Client: A phenylalanine sits in a loop among charged residues on my target, the Holliday junction resolvase RuvX from Gammaproteobacteria.

The target sequence is: MNKAQVVICFDYGTSKIGVCVGETVTGSANLLDVIDNDRFLADSLKIIFLEWRPDLCIVGEPESPSEDFKKGKKSFVNLIKTEFNLPIEYADETLSSQTVPKETSKHLLDSYSAKIIFEGWFNKK

My starting minibinder, 86 residues long, is: DIDELFSRFVDVLIRFDEQVPDEKLPAFKRRARKGFSKIKKLVEKIGEDPSPEEFEEFKEAIKEFLKELAKDYNLDESEFKDFLNN

A model of the two together, with the target as the first chain:
Amino acid sequence: MNKAQVVICFDYGTSKIGVCVGETVTGSANLLDVIDNDRFLADSLKIIFLEWRPDLCIVGEPESPSEDFKKGKKSFVNLIKTEFNLPIEYADETLSSQTVPKETSKHLLDSYSAKIIFEGWFNKK
Amino acid sequence: DIDELFSRFVDVLIRFDEQVPDEKLPAFKRRARKGFSKIKKLVEKIGEDPSPEEFEEFKEAIKEFLKELAKDYNLDESEFKDFLNN
């Protein structure tokens, strides 16, 4: 089975979702704009997947999430699987000691978390 | 309603993408993403219960963007004609 070449990683949040696109050939990653977890979420995903056409989506697995977080993440994952027919893998979010680069714009902070998720996933392959 | 109109706008962008030659796709997709962001900010500003004037402003913003896009990429305007006449 061929490896996925383009991967999108999500740092799910109840209000905002961080997004990073990565390549499995180089291991490089780019921050994408944070998307709102609102009534237009499916449309936001359509535009992201139109642009990048990923082979795989990665969703972070935090330790001990609240019940509301778990329910919302499940709905988000089901949306991706059912409307976009994309496979999902999960990645551990325990790398909390990483320092955010000073030049990271405030509006991209959640997407930096998604980049950490990709890097953790990629380095464990 | 205004949310339905926004979702139909996004669907038109998806259908346009299918018509764009591969060599022009990266530029088209960046422009589609920017248009999506601008129109989304407009619907957020207007809200769920627009006045008739706000609703027409929203429709005109979509129509103008889609016309420019169709012109620049020689796309079939029939894809959004029925969409905007309702």

Consultant: That is target Phe40. The binder's first two helices lie against its loop and the adjoining target helix, which carries Ile47 and Leu50. All structures and binding effects discussed here are predicted by computer, not measured in a laboratory.

Client: What if binder Phe6 goes to Glu, Ser7 to Val, Ile14 to Ala and Arg33 to His?

Consultant: Predicted affinity decreases sharply, and the variant cannot be placed reliably. Originally, binder Phe6 meets target Phe40, Ser7 hydrogen-bonds to target Asp43, Ile14 covers target Leu50, and Arg33 pairs with target Glu51. Disturbing them together probably undermines the whole interface.

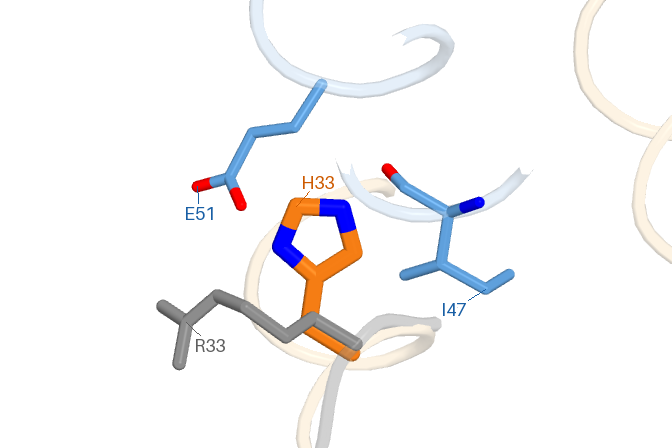
Arg33 to His near target Ile47 and Glu51, overlaid on the earlier pose, with the old side chain gray, the new orange and the target residues blue. These views use one predicted model apiece and draw its polar contacts as dashes; the text goes by what most predictions agree on, which may be fewer bonds.

Client: And Phe6 to Asn, Ile14 to Asp, Lys40 to Thr and Glu48 to Asp?

Consultant: This is predicted to bind far worse, with no dependable pose. Polar groups replace the hydrophobic partners of target Phe40 and Leu50, and threonine lacks the charge that paired with target Asp36 and Asp38. Any of these could contribute.

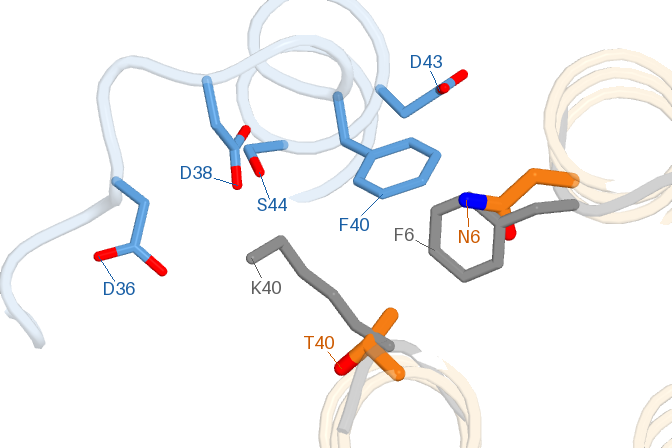
Lys40 to Thr and Phe6 to Asn, overlaid on the earlier pose near target Asp36, Asp38, Phe40 and Asp43.

Client: What about Asp17 to Leu, Arg33 to Gln, Phe36 to Tyr and Val43 to Ala?

Consultant: They are expected to hurt greatly. Salt bridges to target Arg53 and Glu51 disappear. Binder Tyr36 hydrogen-bonds to target Ser44 and still meets target Ile47, but Gln33 no longer does. Thinner coverage of the target helix may be responsible.

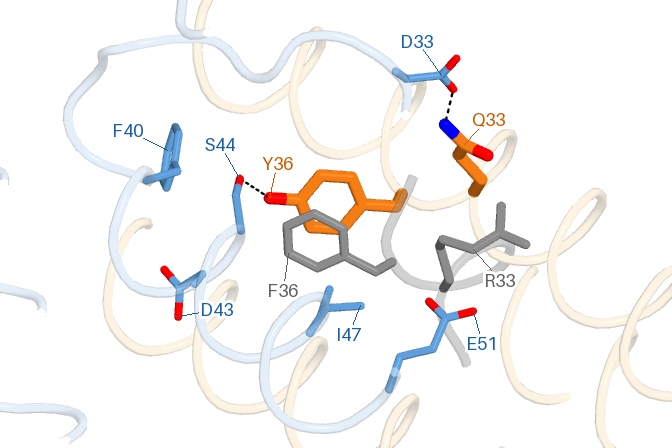
Phe36 to Tyr and Arg33 to Gln, with target Ser44, Ile47 and Glu51.

Client: Glu4 to Thr and Glu48 to Pro?

Consultant: Predicted affinity is about unchanged, so neither is kept. Binder position 4 makes no lasting contact either way. In the binder's loop, Pro48 gives up a salt bridge to target Arg39, suggesting that this pair is dispensable.

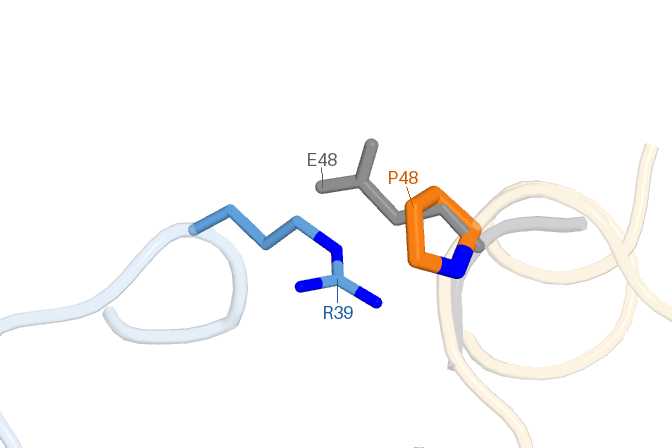
Glu48 to Pro beside target Arg39.

Client: How about Asp17 to Asn, Arg33 to Lys, Phe36 to Leu and Glu48 to Met?

Consultant: The variant is predicted to bind worse. Binder Lys33 leaves target Ile47 and Glu51 to pair with target Asp33, Leu36 only grazes target Ile47, and the other edits remove salt bridges. The new pair apparently cannot offset those losses.

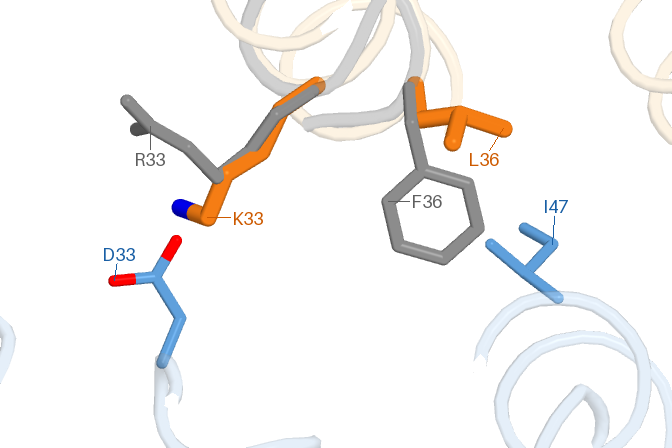
Arg33 to Lys and Phe36 to Leu near target Asp33 and Ile47, with the old binder overlaid on the new pose.

Client: Asp17 to Ala with Lys29 to Ser?

Consultant: Predicted affinity increases, and this variant replaces the start as the current lead. Binder Ala17 still touches target Leu50, and Ser29 touches target Leu50 and Glu51, although a salt bridge to target Arg53 and a backbone hydrogen bond are lost. Removing lysine's positive charge near that arginine may relieve repulsion, but neither edit is isolated.

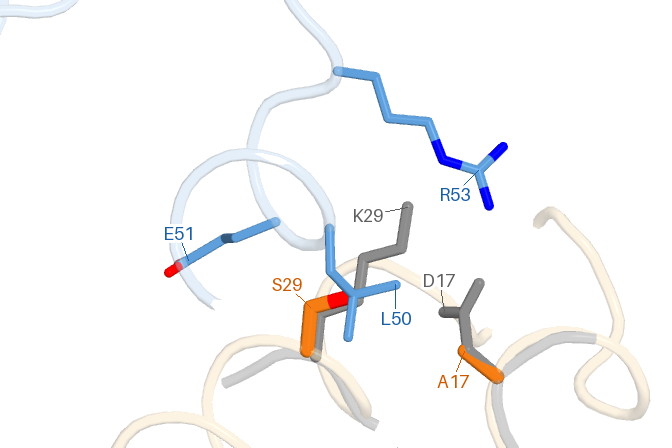
Lys29 to Ser and Asp17 to Ala, with target Leu50, Glu51 and Arg53.

Client: From there, Ser7 to Gly, Leu13 to Thr, Ser29 to Thr and Arg30 to Gln?

Consultant: A large decrease in affinity is predicted. Binder Gly7 loses the hydrogen bond to target Asp43, while positions 13 and 30 lose faint contacts with target Ile47 and Glu51. Binder Thr29 keeps serine's partners. Glycine and threonine may also destabilize the helices.

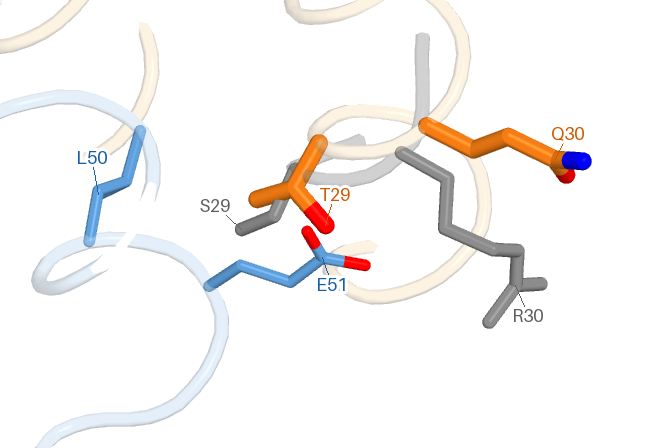
Ser29 to Thr and Arg30 to Gln near target Leu50 and Glu51.

Client: What of Ala17 to Val, Phe36 to Ile, Val43 to Leu and Glu48 to Lys?

Consultant: That combination is predicted to bind much worse. Binder Phe36 spans target Asp43, Ser44 and Ile47, whereas isoleucine just brushes the last. Binder Lys48 brings positive charge near target Arg39. Both are plausible costs, since the other edited positions retain their partners.

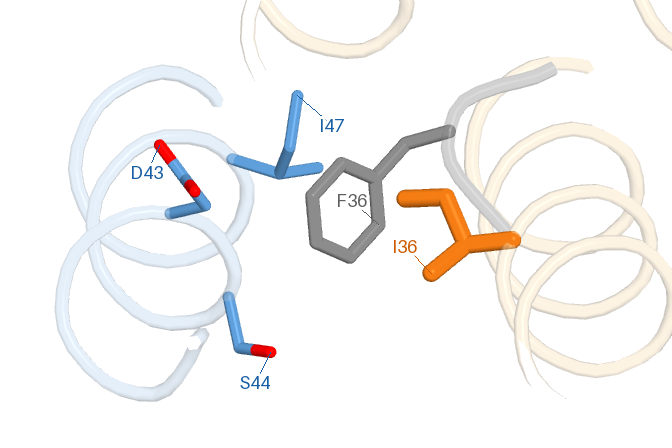
Phe36 to Ile, with target Asp43, Ser44 and Ile47.

Client: And Ile39 to Leu, Lys40 to Tyr, Glu44 to Lys and Ala70 to Val?

Consultant: These are expected to help, and all four enter the current lead. Binder Tyr40 trades salt bridges for hydrogen bonds to target Asp36 and Asp38, resting against target Asp38 and Phe40. Binder Glu44 faced those aspartates with like charge; Lys44 instead pairs with target Asp38 and touches target Phe40. A better match to this acidic loop is the likely reason, though binder Leu39 and Val70, without stable target contacts, could act indirectly.

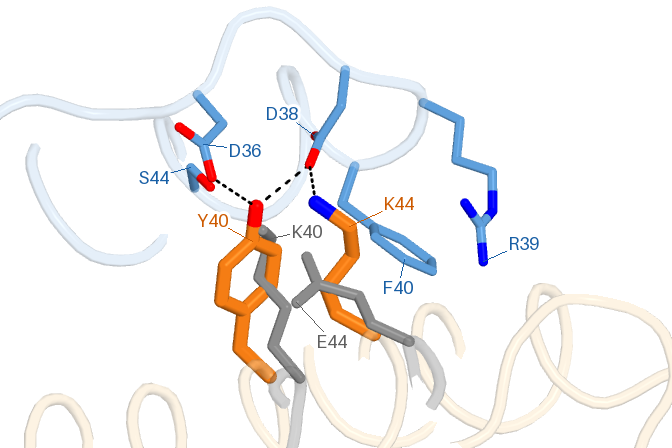
Lys40 to Tyr and Glu44 to Lys, with target Asp36, Asp38 and Phe40.

Client: Ser37 to Lys and Ala61 to Asp?

Consultant: Predicted binding stays much the same, and the current lead stands. Binder Lys37 adds a salt bridge to target Asp33 where serine had no partner, while position 61 stays out of contact. Such pairs often gain little because water competes for both charges.

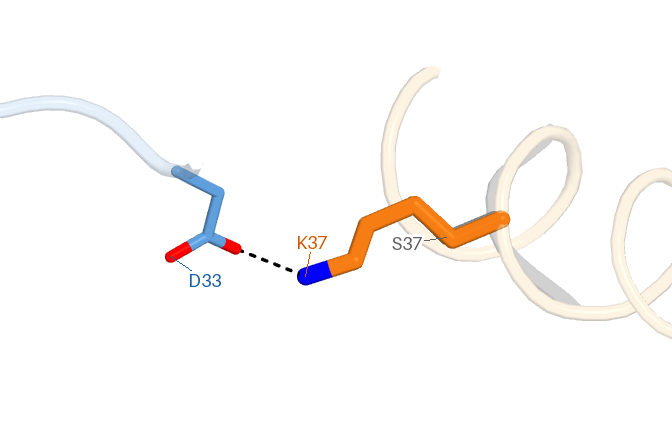
Ser37 to Lys beside target Asp33.

Client: What about Ala32 to Asn with Phe36 to Ile?

Consultant: Predicted affinity falls steeply. Binder Ile36 reaches target Ile47 but loses target Asp43 and Ser44, and binder Arg33 no longer lies against the target helix. Binder Asn32 also loses a marginal contact with target Leu50. Both isoleucine variants suggest that the flat ring matters, although neither isolates it.

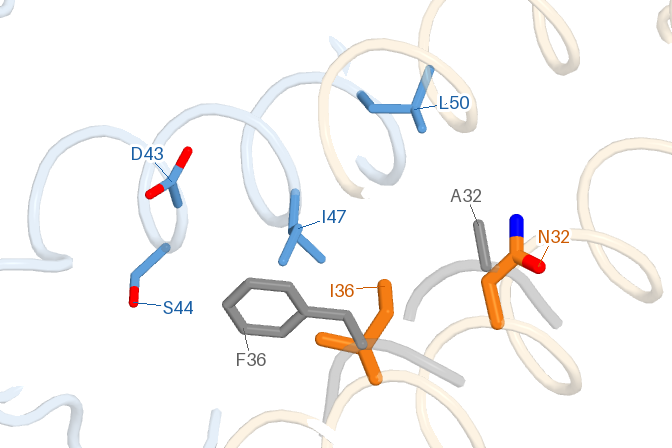
Phe36 to Ile and Ala32 to Asn, with target Asp43, Ser44, Ile47 and Leu50.

Client: Asp3 to Ser, Val10 to Ala, Ile14 to Met and Val43 to Ala?

Consultant: This variant is predicted to bind worse. Binder Ala10 falls short of target Lys46 and Ile47, Ser3 swaps a salt bridge to target Arg39 for a hydrogen bond, and Ser7 loses its bond to target Asp43. Binder Met14 and Ala43 keep their partners, so the cost may lie early in the first helix.

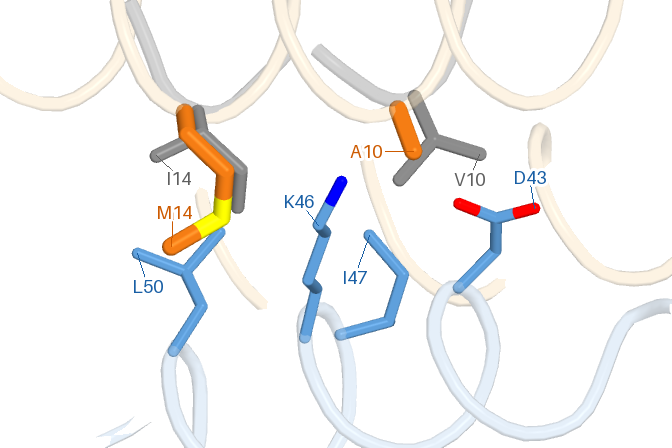
Val10 to Ala and Ile14 to Met, with target Asp43, Lys46, Ile47 and Leu50.

Client: And Ala32 to Leu with Tyr40 to Lys?

Consultant: The pair is expected to hurt. Binder Lys40 regains salt bridges to target Asp36 and Asp38 but lacks the ring's close fit against the latter. Binder Leu32, like alanine, only skims target Leu50, while binder Val10 and Arg33 lose target Ile47. Either edit could be responsible.

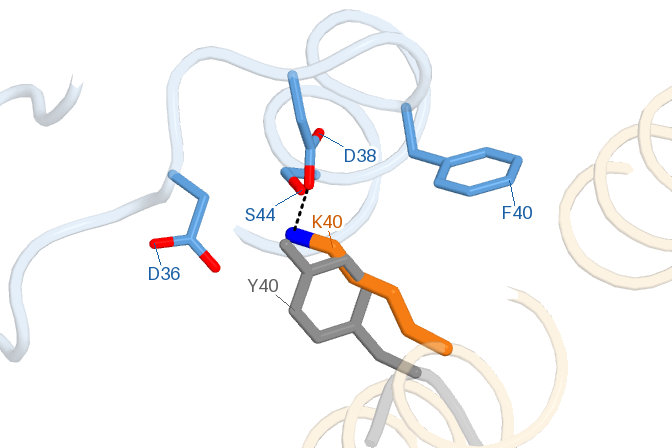
Tyr40 to Lys near target Asp36, Asp38 and Phe40.

Client: Val43 to Ser and Glu48 to Lys?

Consultant: Predicted affinity decreases. Binder Ser43 scarcely reaches target Phe40, and binder Tyr40 and Lys44 lose some contact with that loop. Binder Lys48 faces target Arg39 with like charge. Since proline was tolerated there, repulsion or lost hydrophobic cover seems likelier than the missing salt bridge.

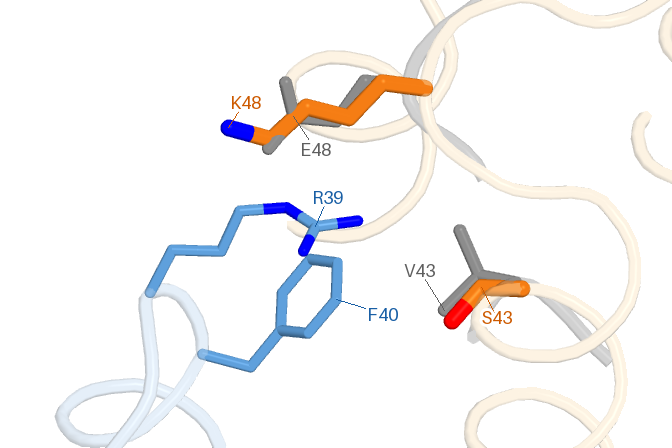
Glu48 to Lys and Val43 to Ser, with target Arg39 and Phe40.

Client: How about Phe6 to Thr, Leu13 to Arg, Ala17 to Ser and Leu25 to Ile?

Consultant: Far worse binding is predicted, and no trustworthy pose emerges. The edits remove a ring beside target Phe40 and put charge or polarity where the binder met target Ile47 and Leu50. That probably suits these hydrophobic residues poorly.

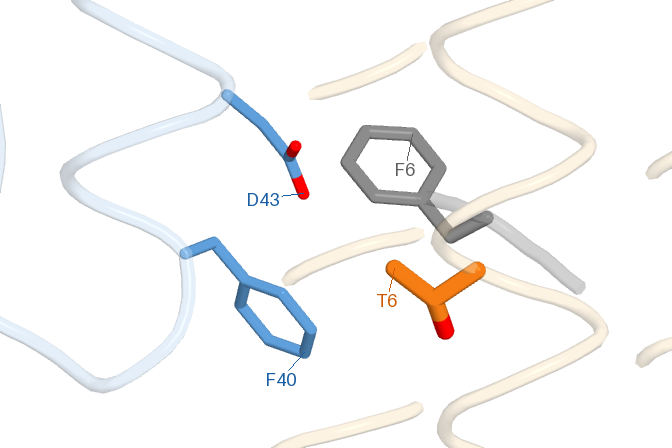
Phe6 to Thr, overlaid on the earlier pose near target Phe40 and Asp43.

Client: Lys45 to Ala with Glu48 to Pro?

Consultant: Little change in affinity is expected, and neither is carried forward. Binder position 45 has no regular target partner before or after, and Pro48 again surrenders the salt bridge to target Arg39 without evident cost.

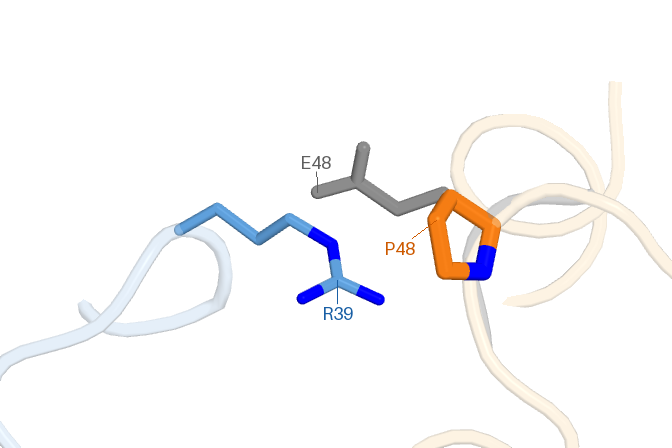
Glu48 to Pro, with target Arg39.

Client: Val10 to Met and Ser29 to Val?

Consultant: Together they are predicted to bind worse. Binder Met10 keeps target Asp43, Lys46 and Ile47, and binder Val29 keeps target Leu50 and Glu51. Binder Ser7 loses its hydrogen bond to target Asp43, perhaps through crowding, but the contacts explain little else.

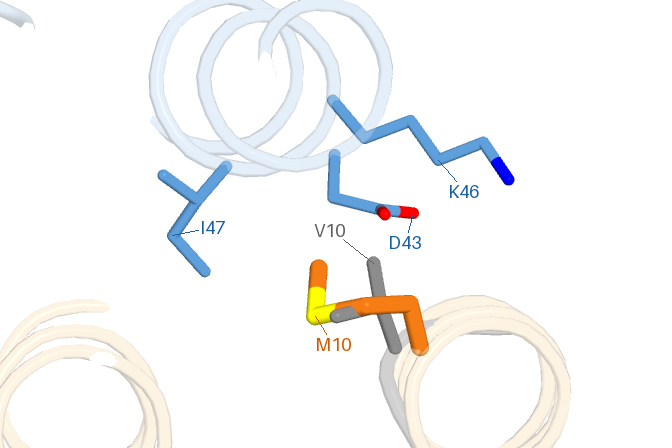
Val10 to Met near target Asp43, Lys46 and Ile47.

Client: Which design comes out best overall?

Consultant: The current lead, carrying Asp17 to Ala, Lys29 to Ser, Ile39 to Leu, Lys40 to Tyr, Glu44 to Lys and Ala70 to Val. It is predicted to bind better than the start, with a confidently modelled interface.

Its sequence is: DIDELFSRFVDVLIRFAEQVPDEKLPAFSRRARKGFSKLYKLVKKIGEDPSPEEFEEFKEAIKEFLKELVKDYNLDESEFKDFLNN

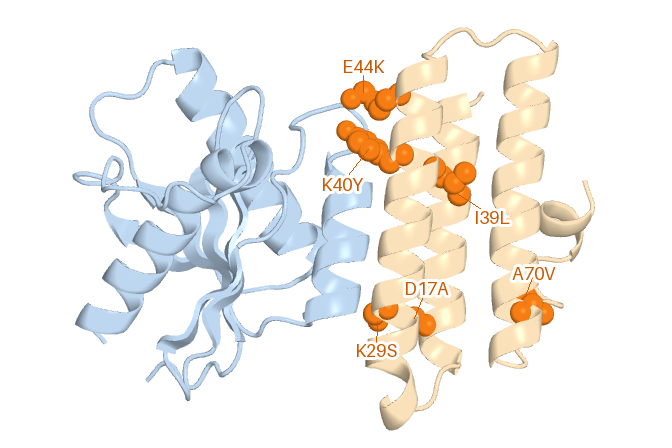
The final complex, with the target pale blue, the binder pale orange and side chains that differ from the start as orange spheres.

Client: So what does this target want from a binder?

Consultant: The predictions favor hydrophobic cover over target Phe40, Ile47 and Leu50, supplied by aromatic Phe6 and Phe36 and aliphatic Val10, Ile14 and Val43 on the binder. Around that core, they favor keeping binder Asp3 against target Arg39, binder Ser7 against target Asp43, and binder Arg33 against target Glu51. They also favor small side chains at binder positions 17 and 29, and Tyr40 with Lys44 facing the target's acidic loop.

They disfavor polar replacements in the core, replacing binder Phe36, and like charges near target Asp38, Arg39 or Arg53. Salt bridges from binder positions 37 and 48 appear optional. Because every variant combines edits, each single-position preference remains an inference.